Student: The target is a lipoprotein from Cyanophyceae, possibly a single domain of it: MWCKYSFITSVSLSLALLVTGCENKTSQCQRLIQVVNEGNALIDQNKGKQAITSLQLSKDLEAIDTALEELKLADPKLKEYQSRFQKVFDNLSQAIAKAAKALAAAKTAEASPTGREKIKKARTEIDTALTAAAKTAGKESDTLMNDLNKHCSQSE

The starting design is a minibinder of 68 residues: EEEEEEEEEEWVEWLLEFTRDMFEDFRELMKEVKDDNDDDDGGNSFASKILLLALQFLAEAIKSILSS

The predicted pose of the binder on its target:
Amino acid sequence: MWCKYSFITSVSLSLALLVTGCENKTSQCQRLIQVVNEGNALIDQNKGKQAITSLQLSKDLEAIDTALEELKLADPKLKEYQSRFQKVFDNLSQAIAKAAKALAAAKTAEASPTGREKIKKARTEIDTALTAAAKTAGKESDTLMNDLNKHCSQSE
Amino acid sequence: EEEEEEEEEEWVEWLLEFTRDMFEDFRELMKEVKDDNDDDDGGNSFASKILLLALQFLAEAIKSILSS
């Protein structure tokens, strides 16, 4: 409330800078948590129960990155979490795109020694891309979500 | 020709064995990710969900090949 009123009255730049830090931490928390929860839900295979196309999933994760980028956060910890979540979803989007390419190549395999090698190669590429994403972005996201919830619970 | 039919049967057997080994490898990897600390958390960690997605991609490829 106070911060919005100050912007309307055209206070000095130095006063505006001092007041801009008074945006409610709870409101900032709710905005960040909502976007992160939407991103995490995209990966929740138990809720969808249908194959997710790699193009659609990668596109939706890019939209989460955009939504995170557009958040205006003043709290230093929330800014840190925002940046780390952007890396999480960007890494995952890229890994899914790589896995989608490998999947498409595997579908062209024929009944031959060359076809066997295509399938082995595709497995290696999918394993590498998505296992690495799970061990890095997936583990990081779990840690970040715990830290975010703890930080936001302590706002009072 | 009979020689071509034998090669296709060997191809299908190879695919089925490859798929079985792949599922067992992923099952062991899922146990490893799940059992890293304690197991009071559900198996719904974000890392576990990403590994399930990898398995779904591979299963789709194999089903597509077998249906061709």

Where do they meet?

Tutor: Two binder helices lie against a mostly helical site. The target offers nonpolar side chains such as Leu92, Ile96, Leu103, Ile119 and Leu130, along with charged ones such as Asp44, Lys107, Arg123 and Asp127. The structures, and whether a mutation strengthens, weakens or preserves binding, are computed rather than measured.

Student: Compared with the starting design, does Lys49Leu improve binding?

Tutor: No, predicted binding is on a par. Lys49, in the binder's second helix, forms a salt bridge with target Asp44. Leucine gives that up and rests against target Lys47, so the bridge seems dispensable. The starting design remains the running best.

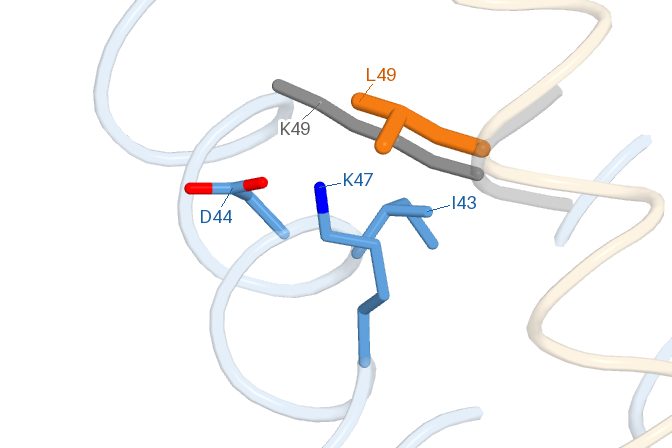
Lys49Leu near target Ile43, Asp44 and Lys47, with the old side chain gray, the new one orange and target residues blue. Dashes in these pictures mark polar contacts in a single prediction; the text counts only contacts that most of the models share.

Student: Judge Ile65Gln: does binding drop?

Tutor: No, it is predicted to hold steady. Late in the second helix, Ile65 touches target Ile119. Glutamine instead hydrogen-bonds to the backbone of target Lys107 and Ala109, apparently an even trade.

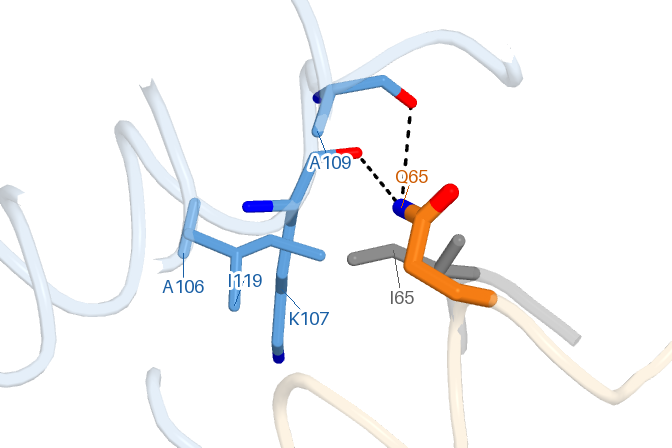
Ile65Gln with target Lys107, Ala109 and Ile119.

Student: Is Ala54Phe with Gln56Glu affinity-enhancing, affinity-reducing or neutral?

Tutor: Neutral, by prediction. In the second helix, Ala54 touches target Leu130, while phenylalanine also reaches target Ile96, Ala99, Ala129 and Ala133. Binder residue 56 goes from grazing target Gln45 to meeting Gly48. Binder Ile50 loses target Leu130, however, so the pair may redistribute packing without improving it.

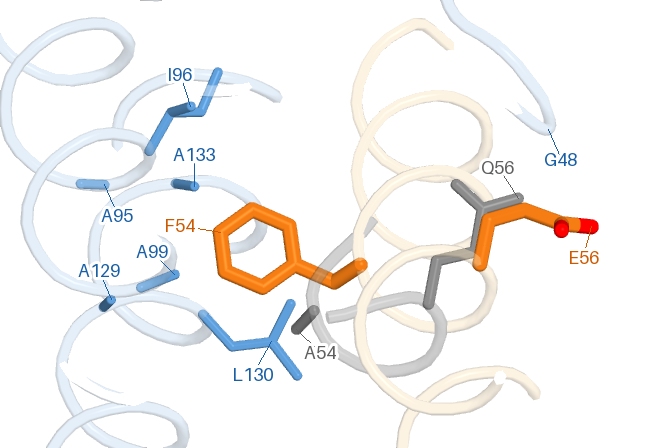
Ala54Phe and Gln56Glu with target Gly48, Ile96, Ala99, Leu130 and Ala133.

Student: Does Glu10Arg with Glu60Thr improve on the running best?

Tutor: No, computed binding is comparable. Either side chain at position 10, in the first helix, only skims target Arg116. In the second helix, threonine loses Glu60's salt bridge to target Lys107 and finds no lasting partner. That bridge also looks expendable, at least in this pairing.

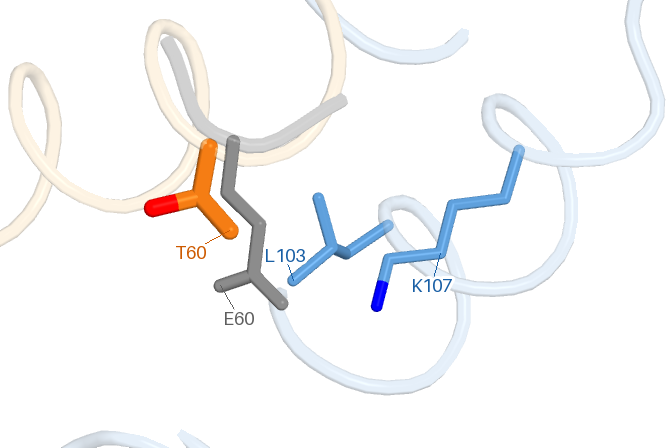
Glu60Thr with target Leu103 and Lys107.

Student: Does binding drop with Lys49Phe?

Tutor: Yes, it is predicted to drop. Like leucine, phenylalanine exchanges the bridge to target Asp44 for contact with Lys47, so that exchange alone cannot explain it. Binder Glu60 also loses its bridge to target Lys107, but that loss is tolerated in the previous design. The bulky ring may fit awkwardly, though the contacts don't settle it.

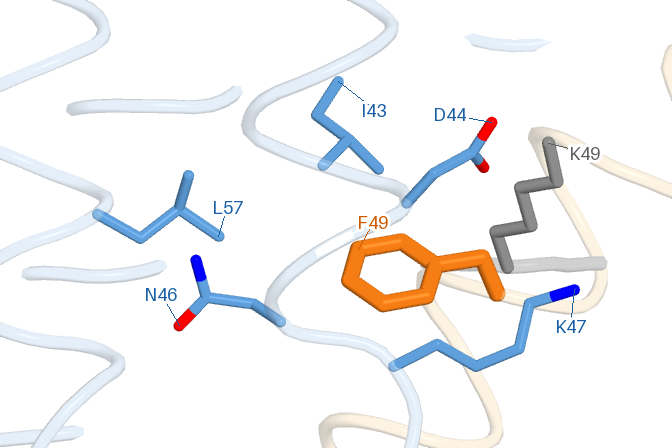
Lys49Phe with target Ile43, Asp44 and Lys47.

Student: How would you classify Ile50Arg?

Tutor: Strongly affinity-reducing, in the prediction. Ile50, in the second helix, nestles among target Leu92, Leu130, Ala133 and Ala134. With arginine, the binder cannot be placed reliably, so its new contacts are unknown. Burying a long, charged side chain in that nonpolar pocket is probably too costly.

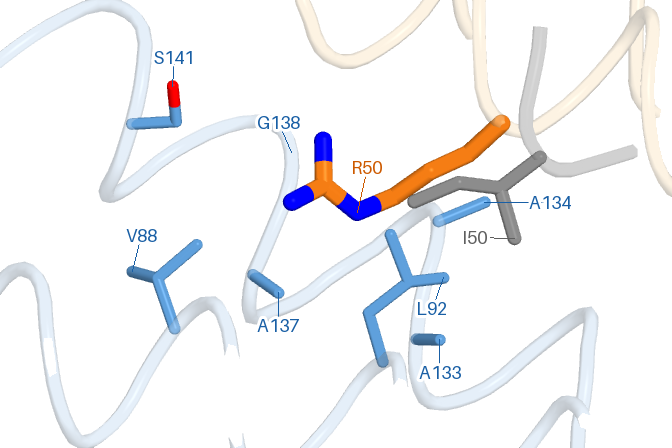
Ile50Arg with target Leu92, Ala133 and Ala134.

Student: Does Met22Ile bind better than the running best?

Tutor: No, modelled binding is about equal. Both side chains lean on target Arg123 from the first helix, suggesting that either nonpolar shape serves.

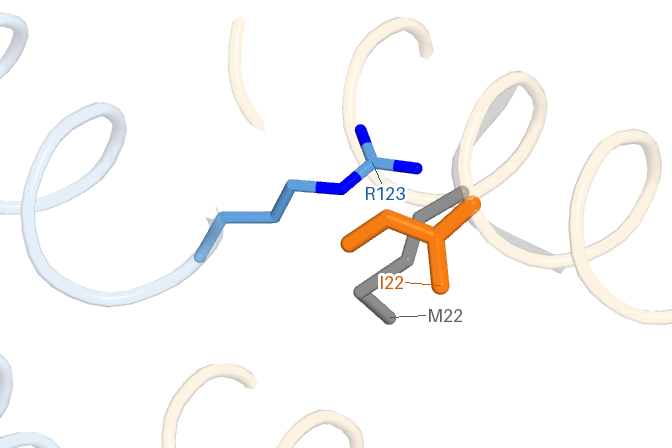
Met22Ile with target Arg123.

Student: Judge Leu29Met: does binding fall?

Tutor: No, it is expected to hold. Methionine preserves this first-helix position's contact with target Thr131, as suits a swap between similarly sized hydrophobic residues.

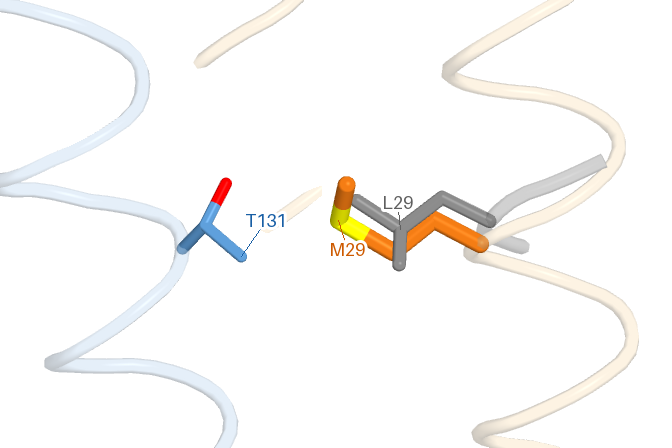
Leu29Met with target Thr131.

Student: Which class fits Asp25Gln with Gln56His?

Tutor: Neutral, as computed. In the first helix, Asp25's salt bridge with target Arg123 becomes a hydrogen bond from glutamine, so an uncharged polar partner may suffice. Histidine at binder position 56 loses only a faint contact with target Gln45.

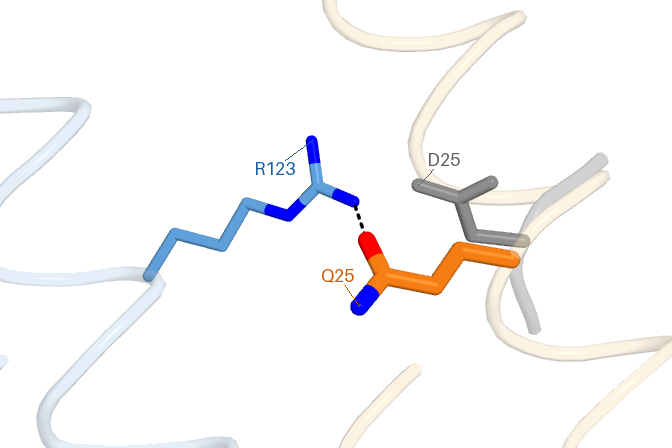
Asp25Gln with target Arg123.

Student: Is binding improved by Leu51Met?

Tutor: No, it is predicted to stay level. Both residues reach target Thr131 and Ala134 from the second helix, and methionine finds no new partner. The starting design is still the running best.

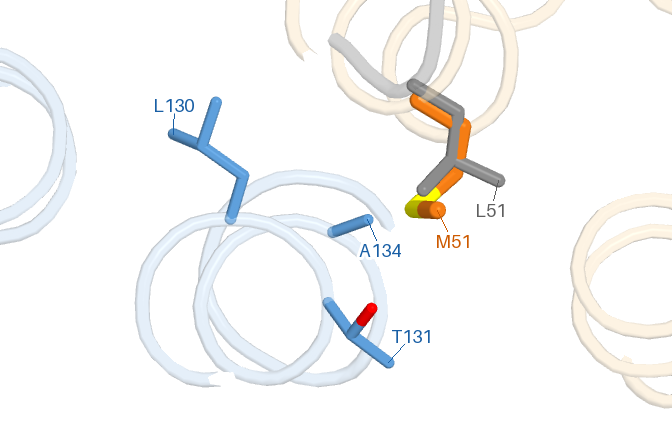
Leu51Met with target Leu130, Thr131 and Ala134.

Student: Does Ala61Leu make binding drop?

Tutor: No, predicted binding climbs. Ala61, in the second helix, hardly reaches target Leu103, Ala106 and Lys107. Leucine settles against target Leu103 and Arg123, while binder Phe57 and Glu60 gain contacts and a few others lapse. The larger nonpolar side chain probably fills space that alanine leaves empty. This design becomes the running best.

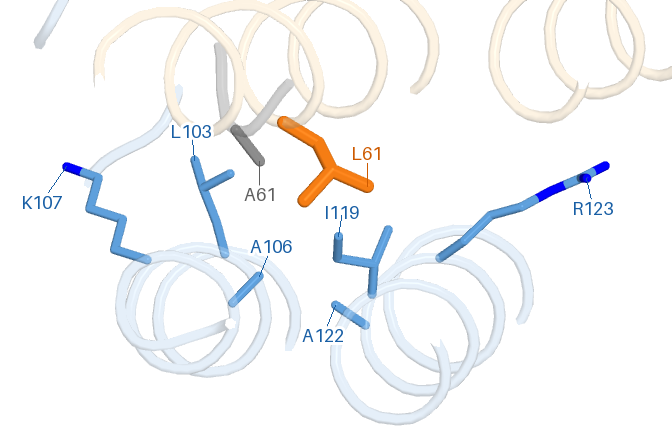
Ala61Leu with target Leu103, Ala106, Lys107 and Arg123.

Student: Classify Leu53Gln on that background.

Tutor: Affinity-reducing, by prediction. Leu53, in the second helix, lies among target Ile52, Leu57 and Ile96. Glutamine leaves those contacts for a hydrogen bond to target Asn46, which likely cannot repay the lost hydrophobic burial. Leucine stays.

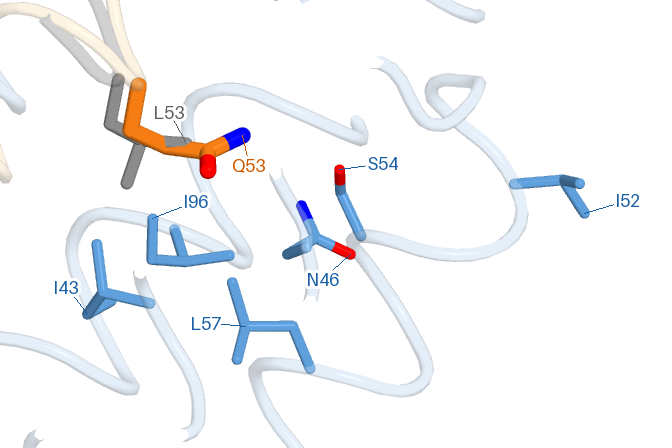
Leu53Gln with target Asn46, Ile52, Leu57 and Ile96.

Student: Against the running best, does Val33Phe improve binding?

Tutor: Yes, computed binding improves. Val33, in the first helix, has no stable contact with the target. Phenylalanine reaches target Ala134, Lys135 and Lys139, plausibly because the alanine and the lysines' hydrocarbon stems give its ring a nonpolar surface. It is carried forward with Ala61Leu.

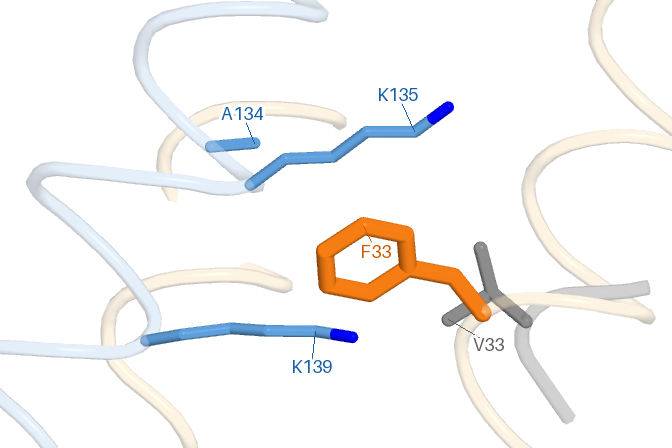
Val33Phe with target Ala134, Lys135 and Lys139.

Student: Judge Ser68Gln: does binding weaken?

Tutor: No, it holds steady in the model. Ser68, at the binder's tail, has no regular target partner. Glutamine hydrogen-bonds to the backbone of target Lys107, perhaps merely replacing a bond to water. The mutation is not kept.

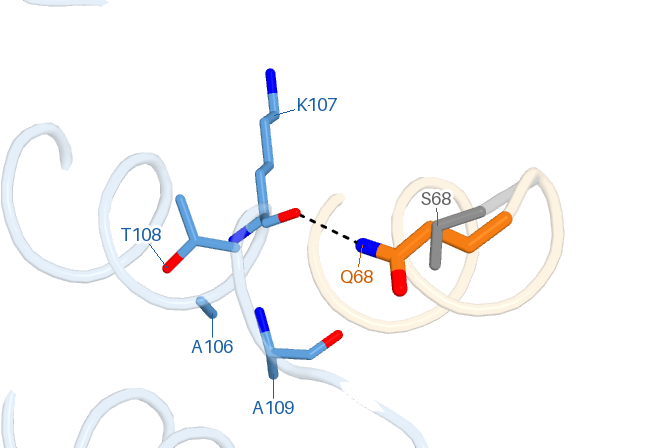
Ser68Gln with target Ala106, Lys107, Thr108 and Ala109.

Student: Is Trp11Phe with Ala54Lys enhancing, reducing or neutral?

Tutor: It is predicted to enhance affinity. In the first helix, the smaller ring at 11 keeps target Ala111, Arg116 and Ile119 but releases Glu110 and Gly115. Binder Lys54 retains alanine's contact with target Leu130, adding a salt bridge to Asp127 and a hydrogen bond to Thr131. A nonpolar stem with a charged tip seems well matched to that spot, but neither mutation is tested alone, so neither can take the credit. Both join the running best.

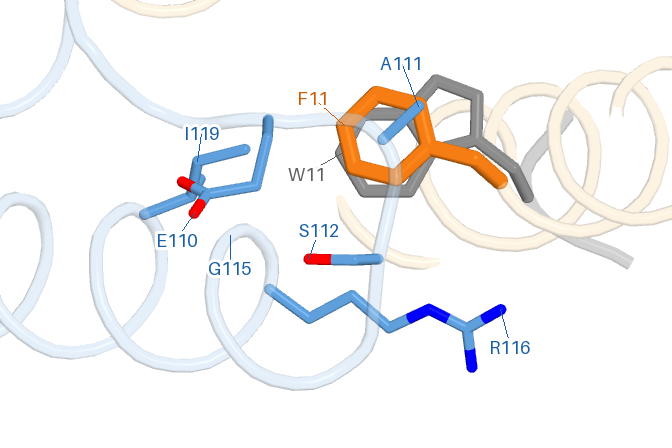
Trp11Phe with target Glu110, Ala111, Gly115, Arg116 and Ile119.

Student: Does Ser68Gln improve this running best?

Tutor: No, predicted binding is again on a par. The unengaged serine gives way to the same hydrogen bond with target Lys107's backbone, and again it is not carried forward.

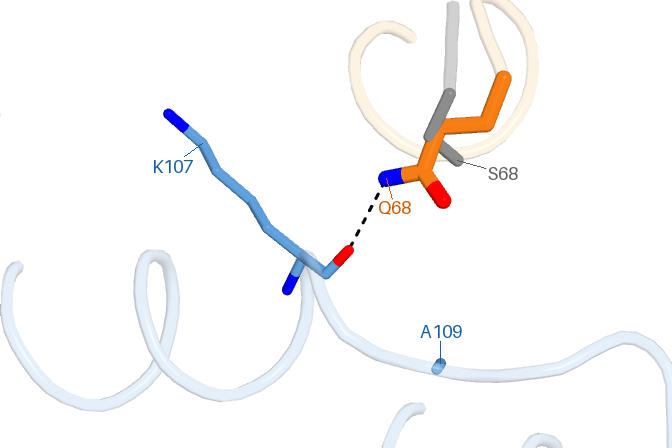
Ser68Gln with target Lys107 and Ala109.

Student: Does binding drop when Phe46Met accompanies Ser68Gln?

Tutor: No, it is computed to hold. Early in the second helix, methionine keeps Phe46's contacts with target Asn40, Ile43 and Ser141 and the backbone hydrogen bond to Asp142, while trading Leu92 for Gly138. Binder Ala47 loses its own bond to target Asp142, and Gln68 again finds target Lys107. A flexible hydrophobic residue seems able to replace the ring in this pairing, but neither mutation is kept.

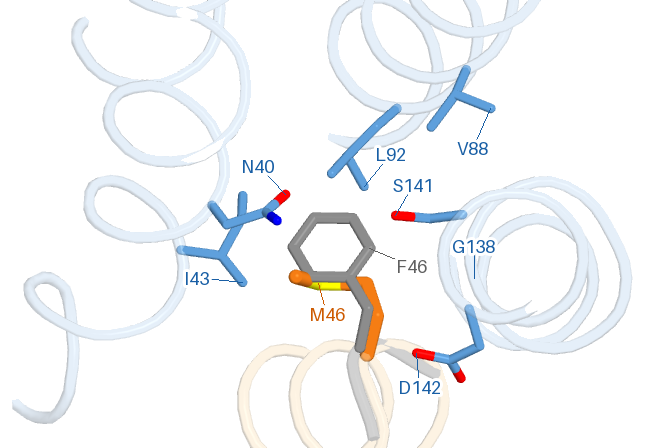
Phe46Met with target Asn40, Ile43, Leu92, Gly138, Ser141 and Asp142.

Student: How does Phe57Ile classify?

Tutor: Neutral, by prediction. Phe57, in the second helix, spans target Thr53, Ala99, Ala100, Ile126 and Leu130. Isoleucine keeps only Ile126, while binder Leu58 gains target Arg123. The contacts don't explain why so much loss is tolerated. Phenylalanine stays.

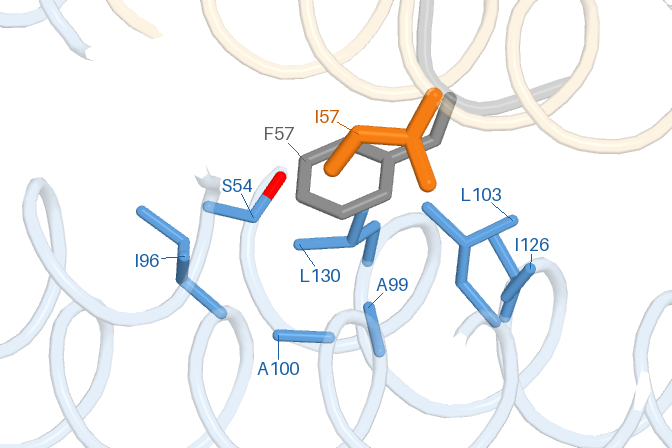
Phe57Ile with target Ala99, Ala100, Ile126 and Leu130.

Student: Which design is best overall?

Tutor: The one combining Trp11Phe, Val33Phe, Ala54Lys and Ala61Leu. It is predicted to bind far better than the start, with a confidently modelled interface. Its sequence is: EEEEEEEEEEFVEWLLEFTRDMFEDFRELMKEFKDDNDDDDGGNSFASKILLLKLQFLAELIKSILSS

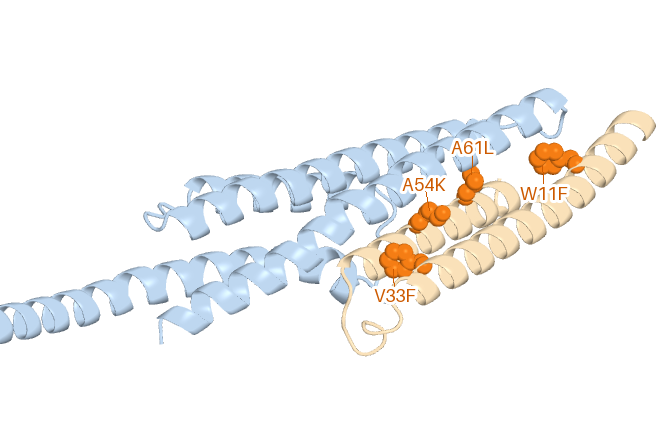
The whole final complex, with the target pale blue, the binder pale orange and side chains that differ from the start as orange spheres.

Student: So what does this target want from a binder?

Tutor: The predictions favor a hydrophobic face on the second helix. Binder Ile50 sits by target Leu92, Ala133 and Ala134, binder Leu53 by target Ile52, Leu57 and Ile96, and leucine does better than alanine at 61, beside target Leu103. Binder positions 46 and 57 extend that face and tolerate the other nonpolar residues tried.

On the first helix, aromatic residues at 11, 14 and 18 cover the area around target Ile119. Phe11 is favored together with binder Lys54, which pairs with target Asp127. Phenylalanine is also favored at 33, although its contacts do not stand out in the final complex.

The predictions argue against arginine at 50, glutamine at 53 and phenylalanine at 49. They show little to gain from conservative swaps at 22, 29 and 51, or from extra hydrogen bonds at the binder's tail. Overall, they favor keeping the nonpolar center intact and lengthening short side chains where the new chemistry matches the surface within reach.